The surface covered by the binder lay mainly along a helix near the C-terminus of the target and the short tail that follows it, and extended onto an adjacent strand. The target was a putative endonuclease from Gammaproteobacteria, possibly a single domain of it, and the binder was a nanobody. All structures and binding effects described here were predicted by computation, and none was measured.

Target sequence: MEKEAACQWHLYVIEMANGALYTGITTDVERRLAEHRAGRGAKALRGKGPLQLVYQQAVGDRGEALRLEAGVKRLSAQGKRRWMAERRVKA

Starting nanobody sequence: QVQLVESGGGLVQAGDSLRLSCAASGRLYGLFVMGWFRQAPGKERERVASIIWSDGSTDYADSVKGRFTISRDNAKRTLYLQMNTLKPEDTAVYYCAAIFYNNTRYWGQGTQVTVSS

This is the structural model for those sequences.
Amino acid sequence: MEKEAACQWHLYVIEMANGALYTGITTDVERRLAEHRAGRGAKALRGKGPLQLVYQQAVGDRGEALRLEAGVKRLSAQGKRRWMAERRVKA
Amino acid sequence: QVQLVESGGGLVQAGDSLRLSCAASGRLYGLFVMGWFRQAPGKERERVASIIWSDGSTDYADSVKGRFTISRDNAKRTLYLQMNTLKPEDTAVYYCAAIFYNNTRYWGQGTQVTVSS
Repeated sequence: MEKEAACQWHLYVIEMANGALYTGITTDVERRLAEHRAGRGAKALRGKGPLQLVYQQAVGDRGEALRLEAGVKRLSAQGKRRWMAERRVKA
Repeated sequence: QVQLVESGGGLVQAGDSLRLSCAASGRLYGLFVMGWFRQAPGKERERVASIIWSDGSTDYADSVKGRFTISRDNAKRTLYLQMNTLKPEDTAVYYCAAIFYNNTRYWGQGTQVTVSS
């Protein structure tokens, strides 16, 4: 069984220089972060550096990742930090 | 490396107050959350209160809301827990924890709080 196939998606959160948070999903967090830092990623992050990766987690298939991303994006910046903190405190 | 040293525990009567302190030393770059946890005999460790270090926002376990207050002094790198109206069920070893964005965690050695009825 090829259970670790290329459909493993991750959710990640990036903090911008001004403290604002960006939520995304990808199959390769390191590659995507490098694209954002080089200005080749999301337009919302251009010129907003330095960028800091402040959260990531494995999720599963793309559908699962999209559902989680939508939920996290609805949260305010403070709400995102509380959501991340709860997951870190419980672990 | 980070070190956490708790103090302020002791034996008190129900209804009394105590104030716990946690002095943090070492490199705090990347510190995300600090908190107080407790573990009573035969029970799993539970979160009591936490504070997000960057903005000071707090969260509490339902069992302590209204009675306990977490606070911090950034300049002294110290975390506090003010415990009012103590009950026998608050009896536990209380631990200070520091949780970093990279998910590294540091714990103190704990301080005993015993509340007699």

Residues are numbered sequentially along each chain, without an antibody numbering scheme. On the target, the helix presented R81, R82, M84, A85 and R88, the tail ran from V89 to A91, and the strand supplied V54. Each trial made one swap in the binder and was compared with the baseline, the best design up to that point, which at first was the starting nanobody.

The first trial was F32W, in CDR1, after which the predicted affinity for the target was much lower. F32 had rested against M84, A85 and R88 of the target helix, whereas the variant could not be placed on the target with confidence. Tryptophan is also aromatic, but its double ring may have been too large for a space that suited phenylalanine.

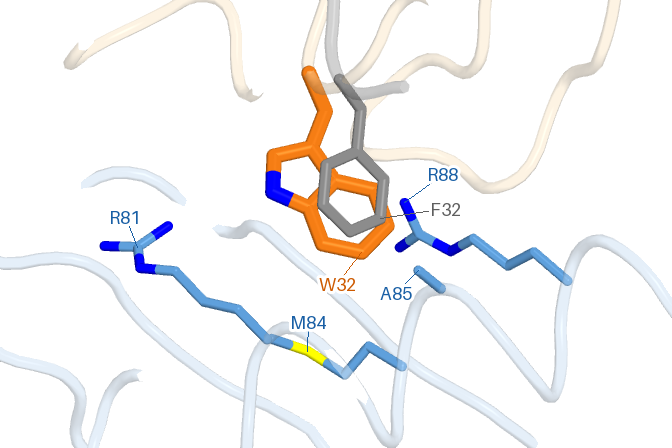
F32W beside target R81, M84, A85 and R88, with the old side chain in gray, the new one in orange and target residues in blue. The close-ups each come from a single predicted structure, whose polar contacts are dashed; the description keeps to bonds found in a majority of the models.

With F100D engineered into CDR3, the target was predicted to find the binder a far looser partner. F100 had formed a hydrogen bond to target R88 through its backbone, and no reliable complex emerged with aspartate. Since aspartate has the same backbone atoms, that contact does not explain the result, though the ring may have helped to shape the loop.

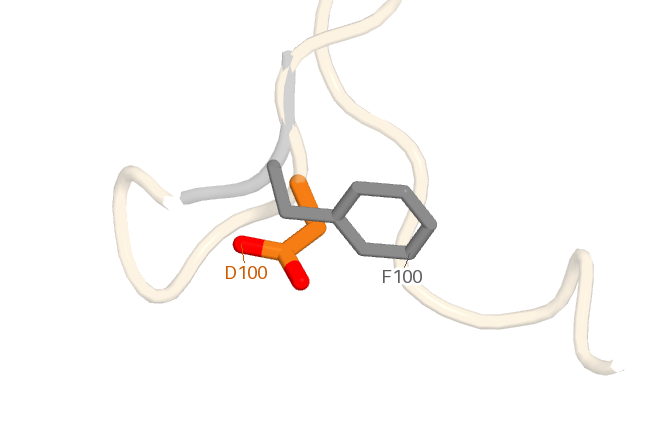
F100D overlaid on the baseline pose, with no target residue near enough to be drawn.

Once D59R was introduced into CDR2, the binder was expected to hold the target much more loosely. D59 had lain near the like-charged E86 of the target, so reversing its charge might have relieved a repulsion, yet the variant had no dependable binding position. The target's R82 was also nearby, and arginine may simply have exchanged one repulsion for another.

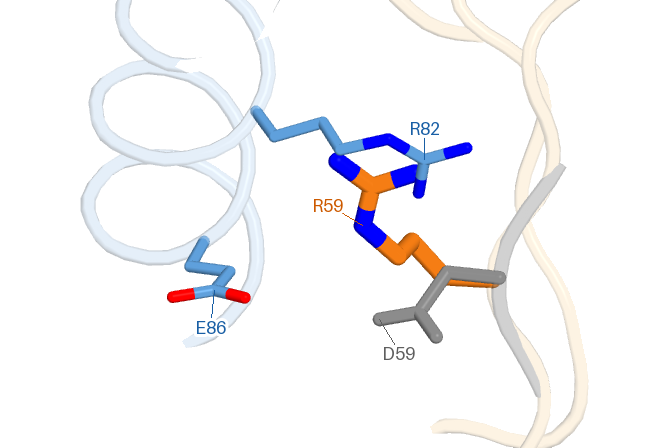
D59R overlaid on the baseline pose, with target R82 and E86.

D55Q, also in CDR2, rendered the binder far less sticky toward the target in the prediction. D55 had only grazed target Q78, but with the longer, neutral glutamine the arrangement of the complex became uncertain. So marginal a contact does not account for a loss of this size.

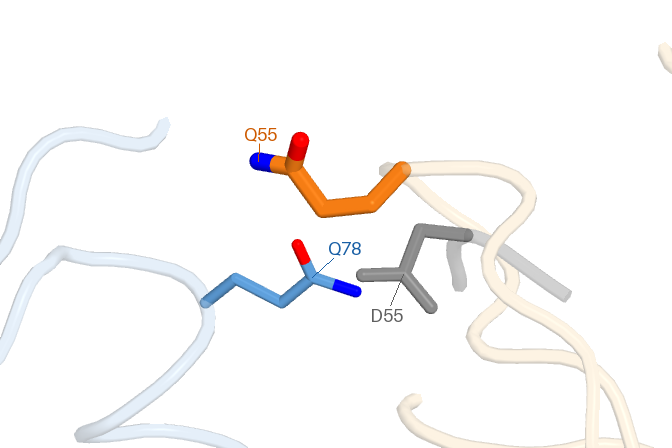
D55Q beside target Q78.

After R105P, in CDR3, the computed affinity was lower. R105 had donated a hydrogen bond to the backbone of target R88 and lain against A91, and the proline variant found no convincing position on the target. Proline has no hydrogen-bond donor and restricts the backbone, and either property could have contributed.

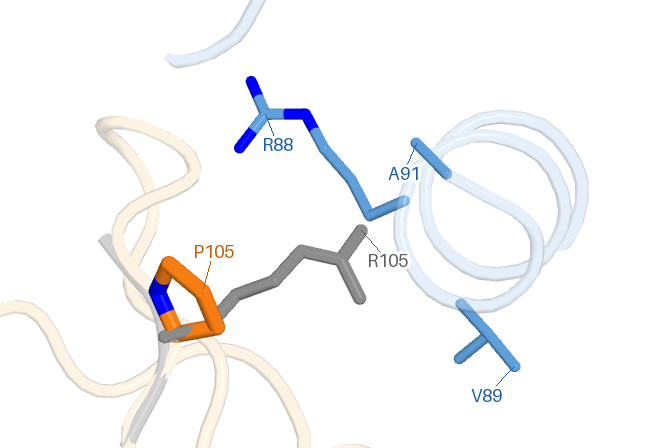
R105P overlaid on the baseline pose, with target R88, V89 and A91.

When R105I was built in at the same position, the target was expected to find the binder a much looser partner. No trustworthy complex was obtained. Isoleucine offers nonpolar surface that might have suited target A91, but it cannot bond to the backbone of R88. Its failure suggested that the long, charged donor mattered more than packing alone.

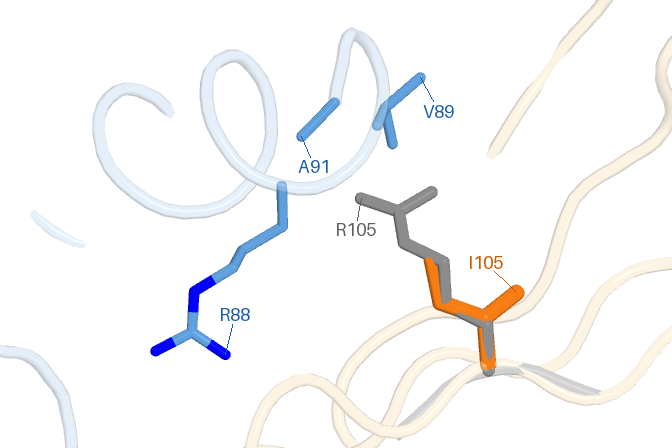
R105I overlaid on the baseline pose, with target R88, V89 and A91.

With F32Y in place, the modelled binder bound far more loosely. The snug contact of F32 with target M84, A85 and R88 again gave way to an uncertain complex, although tyrosine adds only a hydroxyl group. Taken with the tryptophan result, this implied that the site had little tolerance for extra size or polarity on the ring.

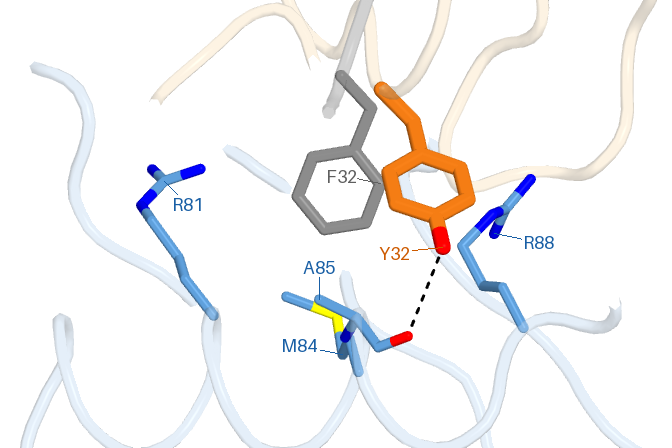
F32Y beside target R81, M84, A85 and R88.

I99D, in CDR3, made the binder much less sticky by prediction. I99 had packed against target R88 and V89, and the aspartate variant could not be docked reliably. An acid might seem a natural partner for arginine, but it probably removed the nonpolar cover from V89 and placed a charge where shedding water was costly.

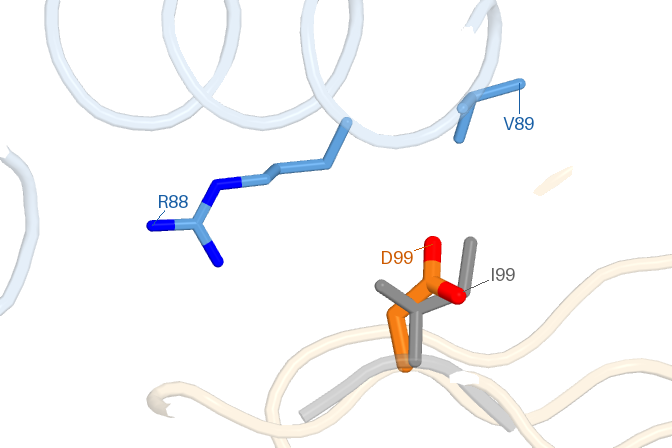
I99D overlaid on the baseline pose, with target R88 and V89.

After R105K, the predicted affinity was about the same. Lysine kept the hydrogen bond to the backbone of target R88, although the contact with A91 was gone. Like arginine, and unlike proline or isoleucine, it carries a positively charged donor on a long flexible chain, which appeared to be the essential feature. The swap offered no clear gain, and the starting design remained the baseline.

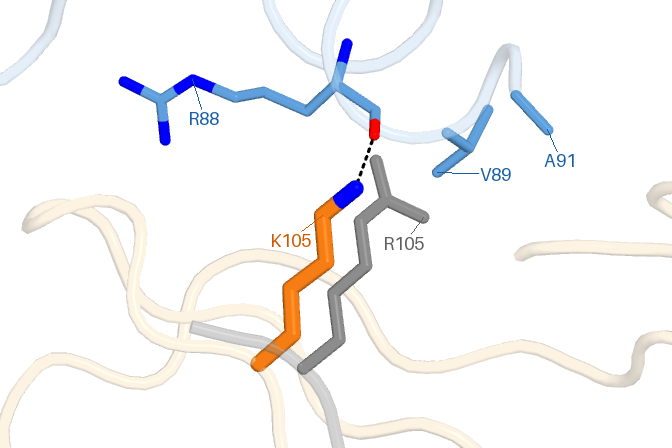
R105K beside target R88, V89 and A91.

With S54Y engineered into CDR2, the target was predicted to find the binder a tighter partner. The small serine had scarcely reached target R81, whereas tyrosine packed against both R81 and G19, in a neighbouring loop. Elsewhere, binder N103 gained a hydrogen bond to target R88. An aromatic ring can lie along an arginine side chain and approach a glycine closely, so it probably filled space that serine had left empty. This variant became the baseline.

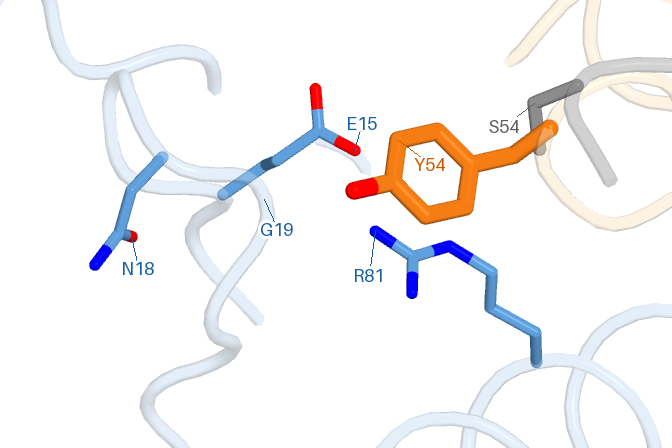
S54Y beside target E15, N18, G19 and R81.

Once Y54G was applied to that baseline, the binder was computed to bind much more loosely. Removing the ring took away the side chain that had met target G19 and R81, and no well-defined complex remained. Serine had supported a complex while making little contact, so the added flexibility of glycine may also have unsettled CDR2.

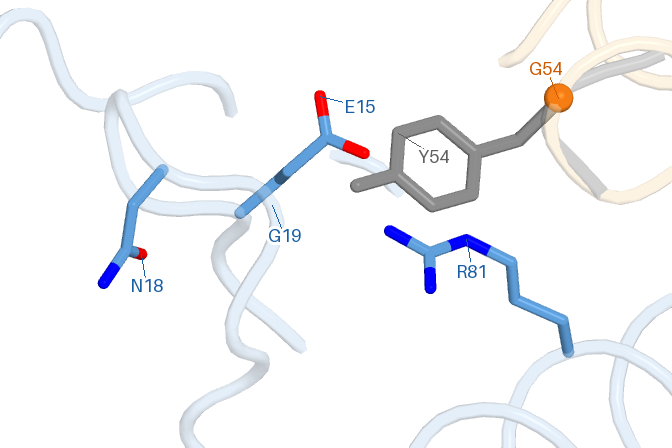
Y54G overlaid on the baseline pose, with target E15, N18, G19 and R81.

Y101V, in CDR3, left the modelled binder far less sticky toward the target. Y101 had reached across to V54 on the target strand while its backbone bonded to R88, and the valine variant had no secure placement. Valine is hydrophobic but short and branched near the backbone, so it probably could not span the distance to the strand.

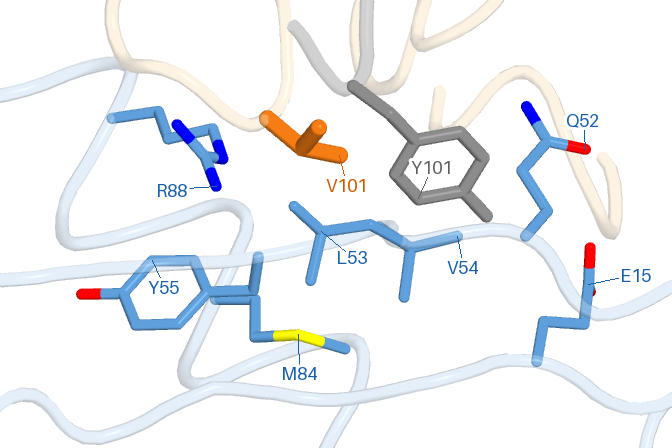
Y101V beside target E15, Q52, L53, V54, Y55, M84 and R88.

After V33I, in CDR1, the expected affinity was much lower. V33, which had touched target A85 in the starting design, lay against V89 in this baseline, and isoleucine yielded no credible complex. The swap adds just one methylene group and preserves the chemistry, which pointed to a close fit with no room to spare.

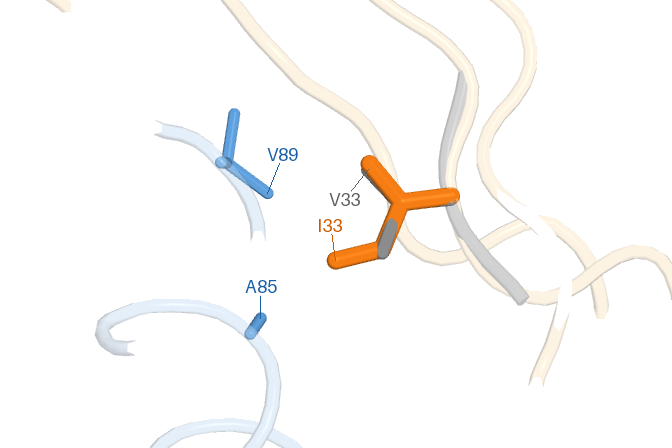
V33I overlaid on the baseline pose, with target A85 and V89.

When T58W was built into CDR2, the prediction was that the target would find the binder a looser partner. The backbone of T58 had formed a hydrogen bond with target R82, whereas W58 only brushed that residue. Binder R105 also lost a bond it made in this baseline to the backbone of target K90. The bulky ring may have shifted the binder enough to disturb both places without adding useful packing.

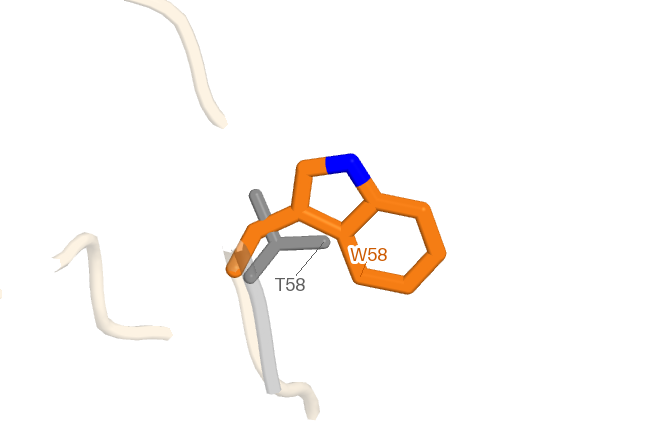
T58W, with no target residue near enough to be drawn.

With R105F in place, the binder was predicted to hold the target far more loosely. In this baseline R105 bonded to the target backbone at both R88 and K90, and the phenylalanine variant could not be positioned with any certainty. Its ring has neither a charge nor a donor for those carbonyl groups, in keeping with the earlier results at this position.

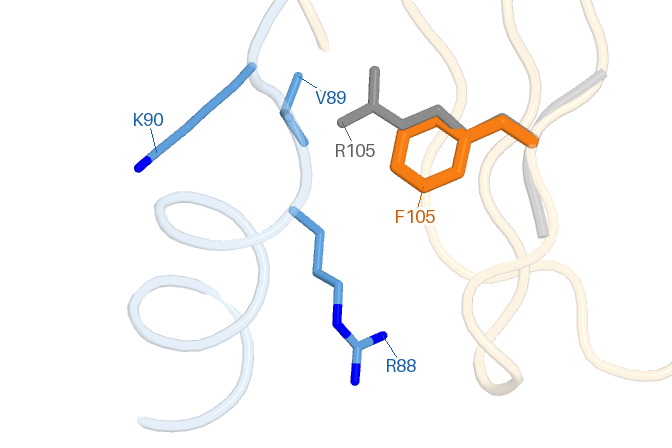
R105F overlaid on the baseline pose, with target R88, V89 and K90.

N103Q, in CDR3, rendered the binder much stickier toward the target in the prediction. N103 had both packed against target R88 and formed a hydrogen bond with it, while Q103 kept only the packing. The backbone bond from binder Y101 to R88 was lost as well. The contacts therefore do not explain the gain, although the longer glutamine may have let the loop settle around R88 with less strain. The swap was carried forward alongside S54Y in the new baseline.

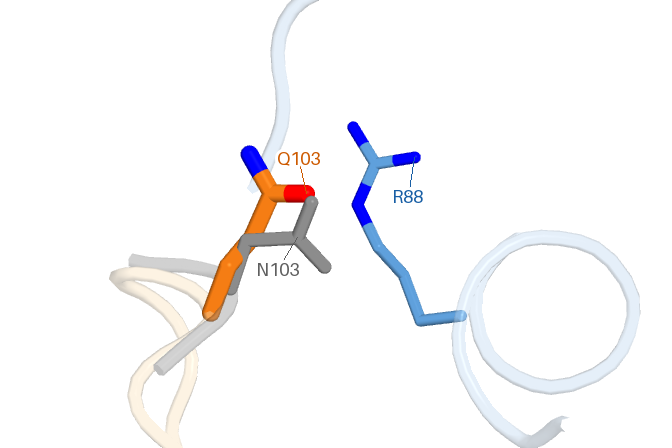
N103Q beside target R88.

After R105W, the computed affinity was much lower. The bonds from R105 to the backbone of target R88 and K90 gave way to a complex that could not be modelled reliably. Tryptophan does carry a donor, but it is uncharged and fixed in a bulky ring, and it apparently could not stand in for the flexible, charged tip of arginine or lysine.

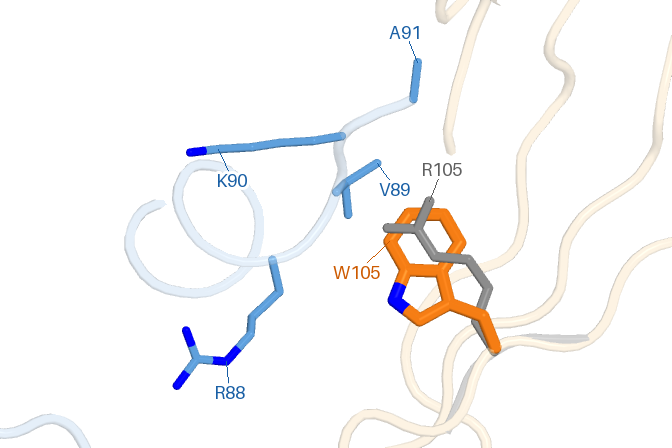
R105W overlaid on the baseline pose, with target R88, V89, K90 and A91.

The best design overall was S54Y+N103Q, which was predicted to bind far better than the starting nanobody and had a confidently modelled interface.

Final nanobody sequence: QVQLVESGGGLVQAGDSLRLSCAASGRLYGLFVMGWFRQAPGKERERVASIIWYDGSTDYADSVKGRFTISRDNAKRTLYLQMNTLKPEDTAVYYCAAIFYNQTRYWGQGTQVTVSS

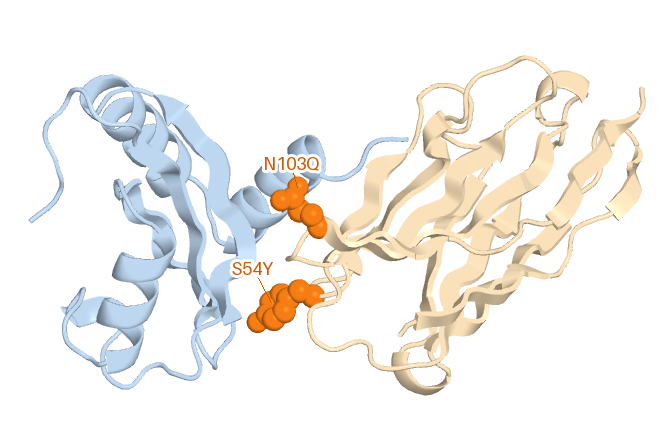
The whole final complex, with the target in pale blue, the binder in pale orange and the side chains that differ from the start as orange spheres.

Against this target, the predictions favored closely fitted nonpolar side chains along the helix and tail. These were phenylalanine at binder position 32 against target M84, A85 and R88, and valine at 33 and isoleucine at 99 against V89. Tyrosines suited the edges of the site, with binder Y54 meeting target G19 and R81, and Y101 reaching the strand at V54. Glutamine was preferred to asparagine at 103, beside target R88. Position 105 called for a long, positively charged donor to the target backbone, either arginine or, as tested in the starting design, lysine. The final interface also included binder I52 against target R81, R82 and A85, binder F37 against K90 and A91, and a hydrogen bond from binder Y29 to Q52, but these positions were never varied.

The predictions disfavored added bulk at binder positions 32, 33 and 58, trimming the tyrosines at 54 and 101, aspartate at 99 or 100, and proline or hydrophobic residues at 105. They also favored keeping the aspartates at 55 and 59, despite their unpromising contacts. On this arginine-rich surface, a good fit appeared to count for more than simple charge matching or additional hydrogen bonds.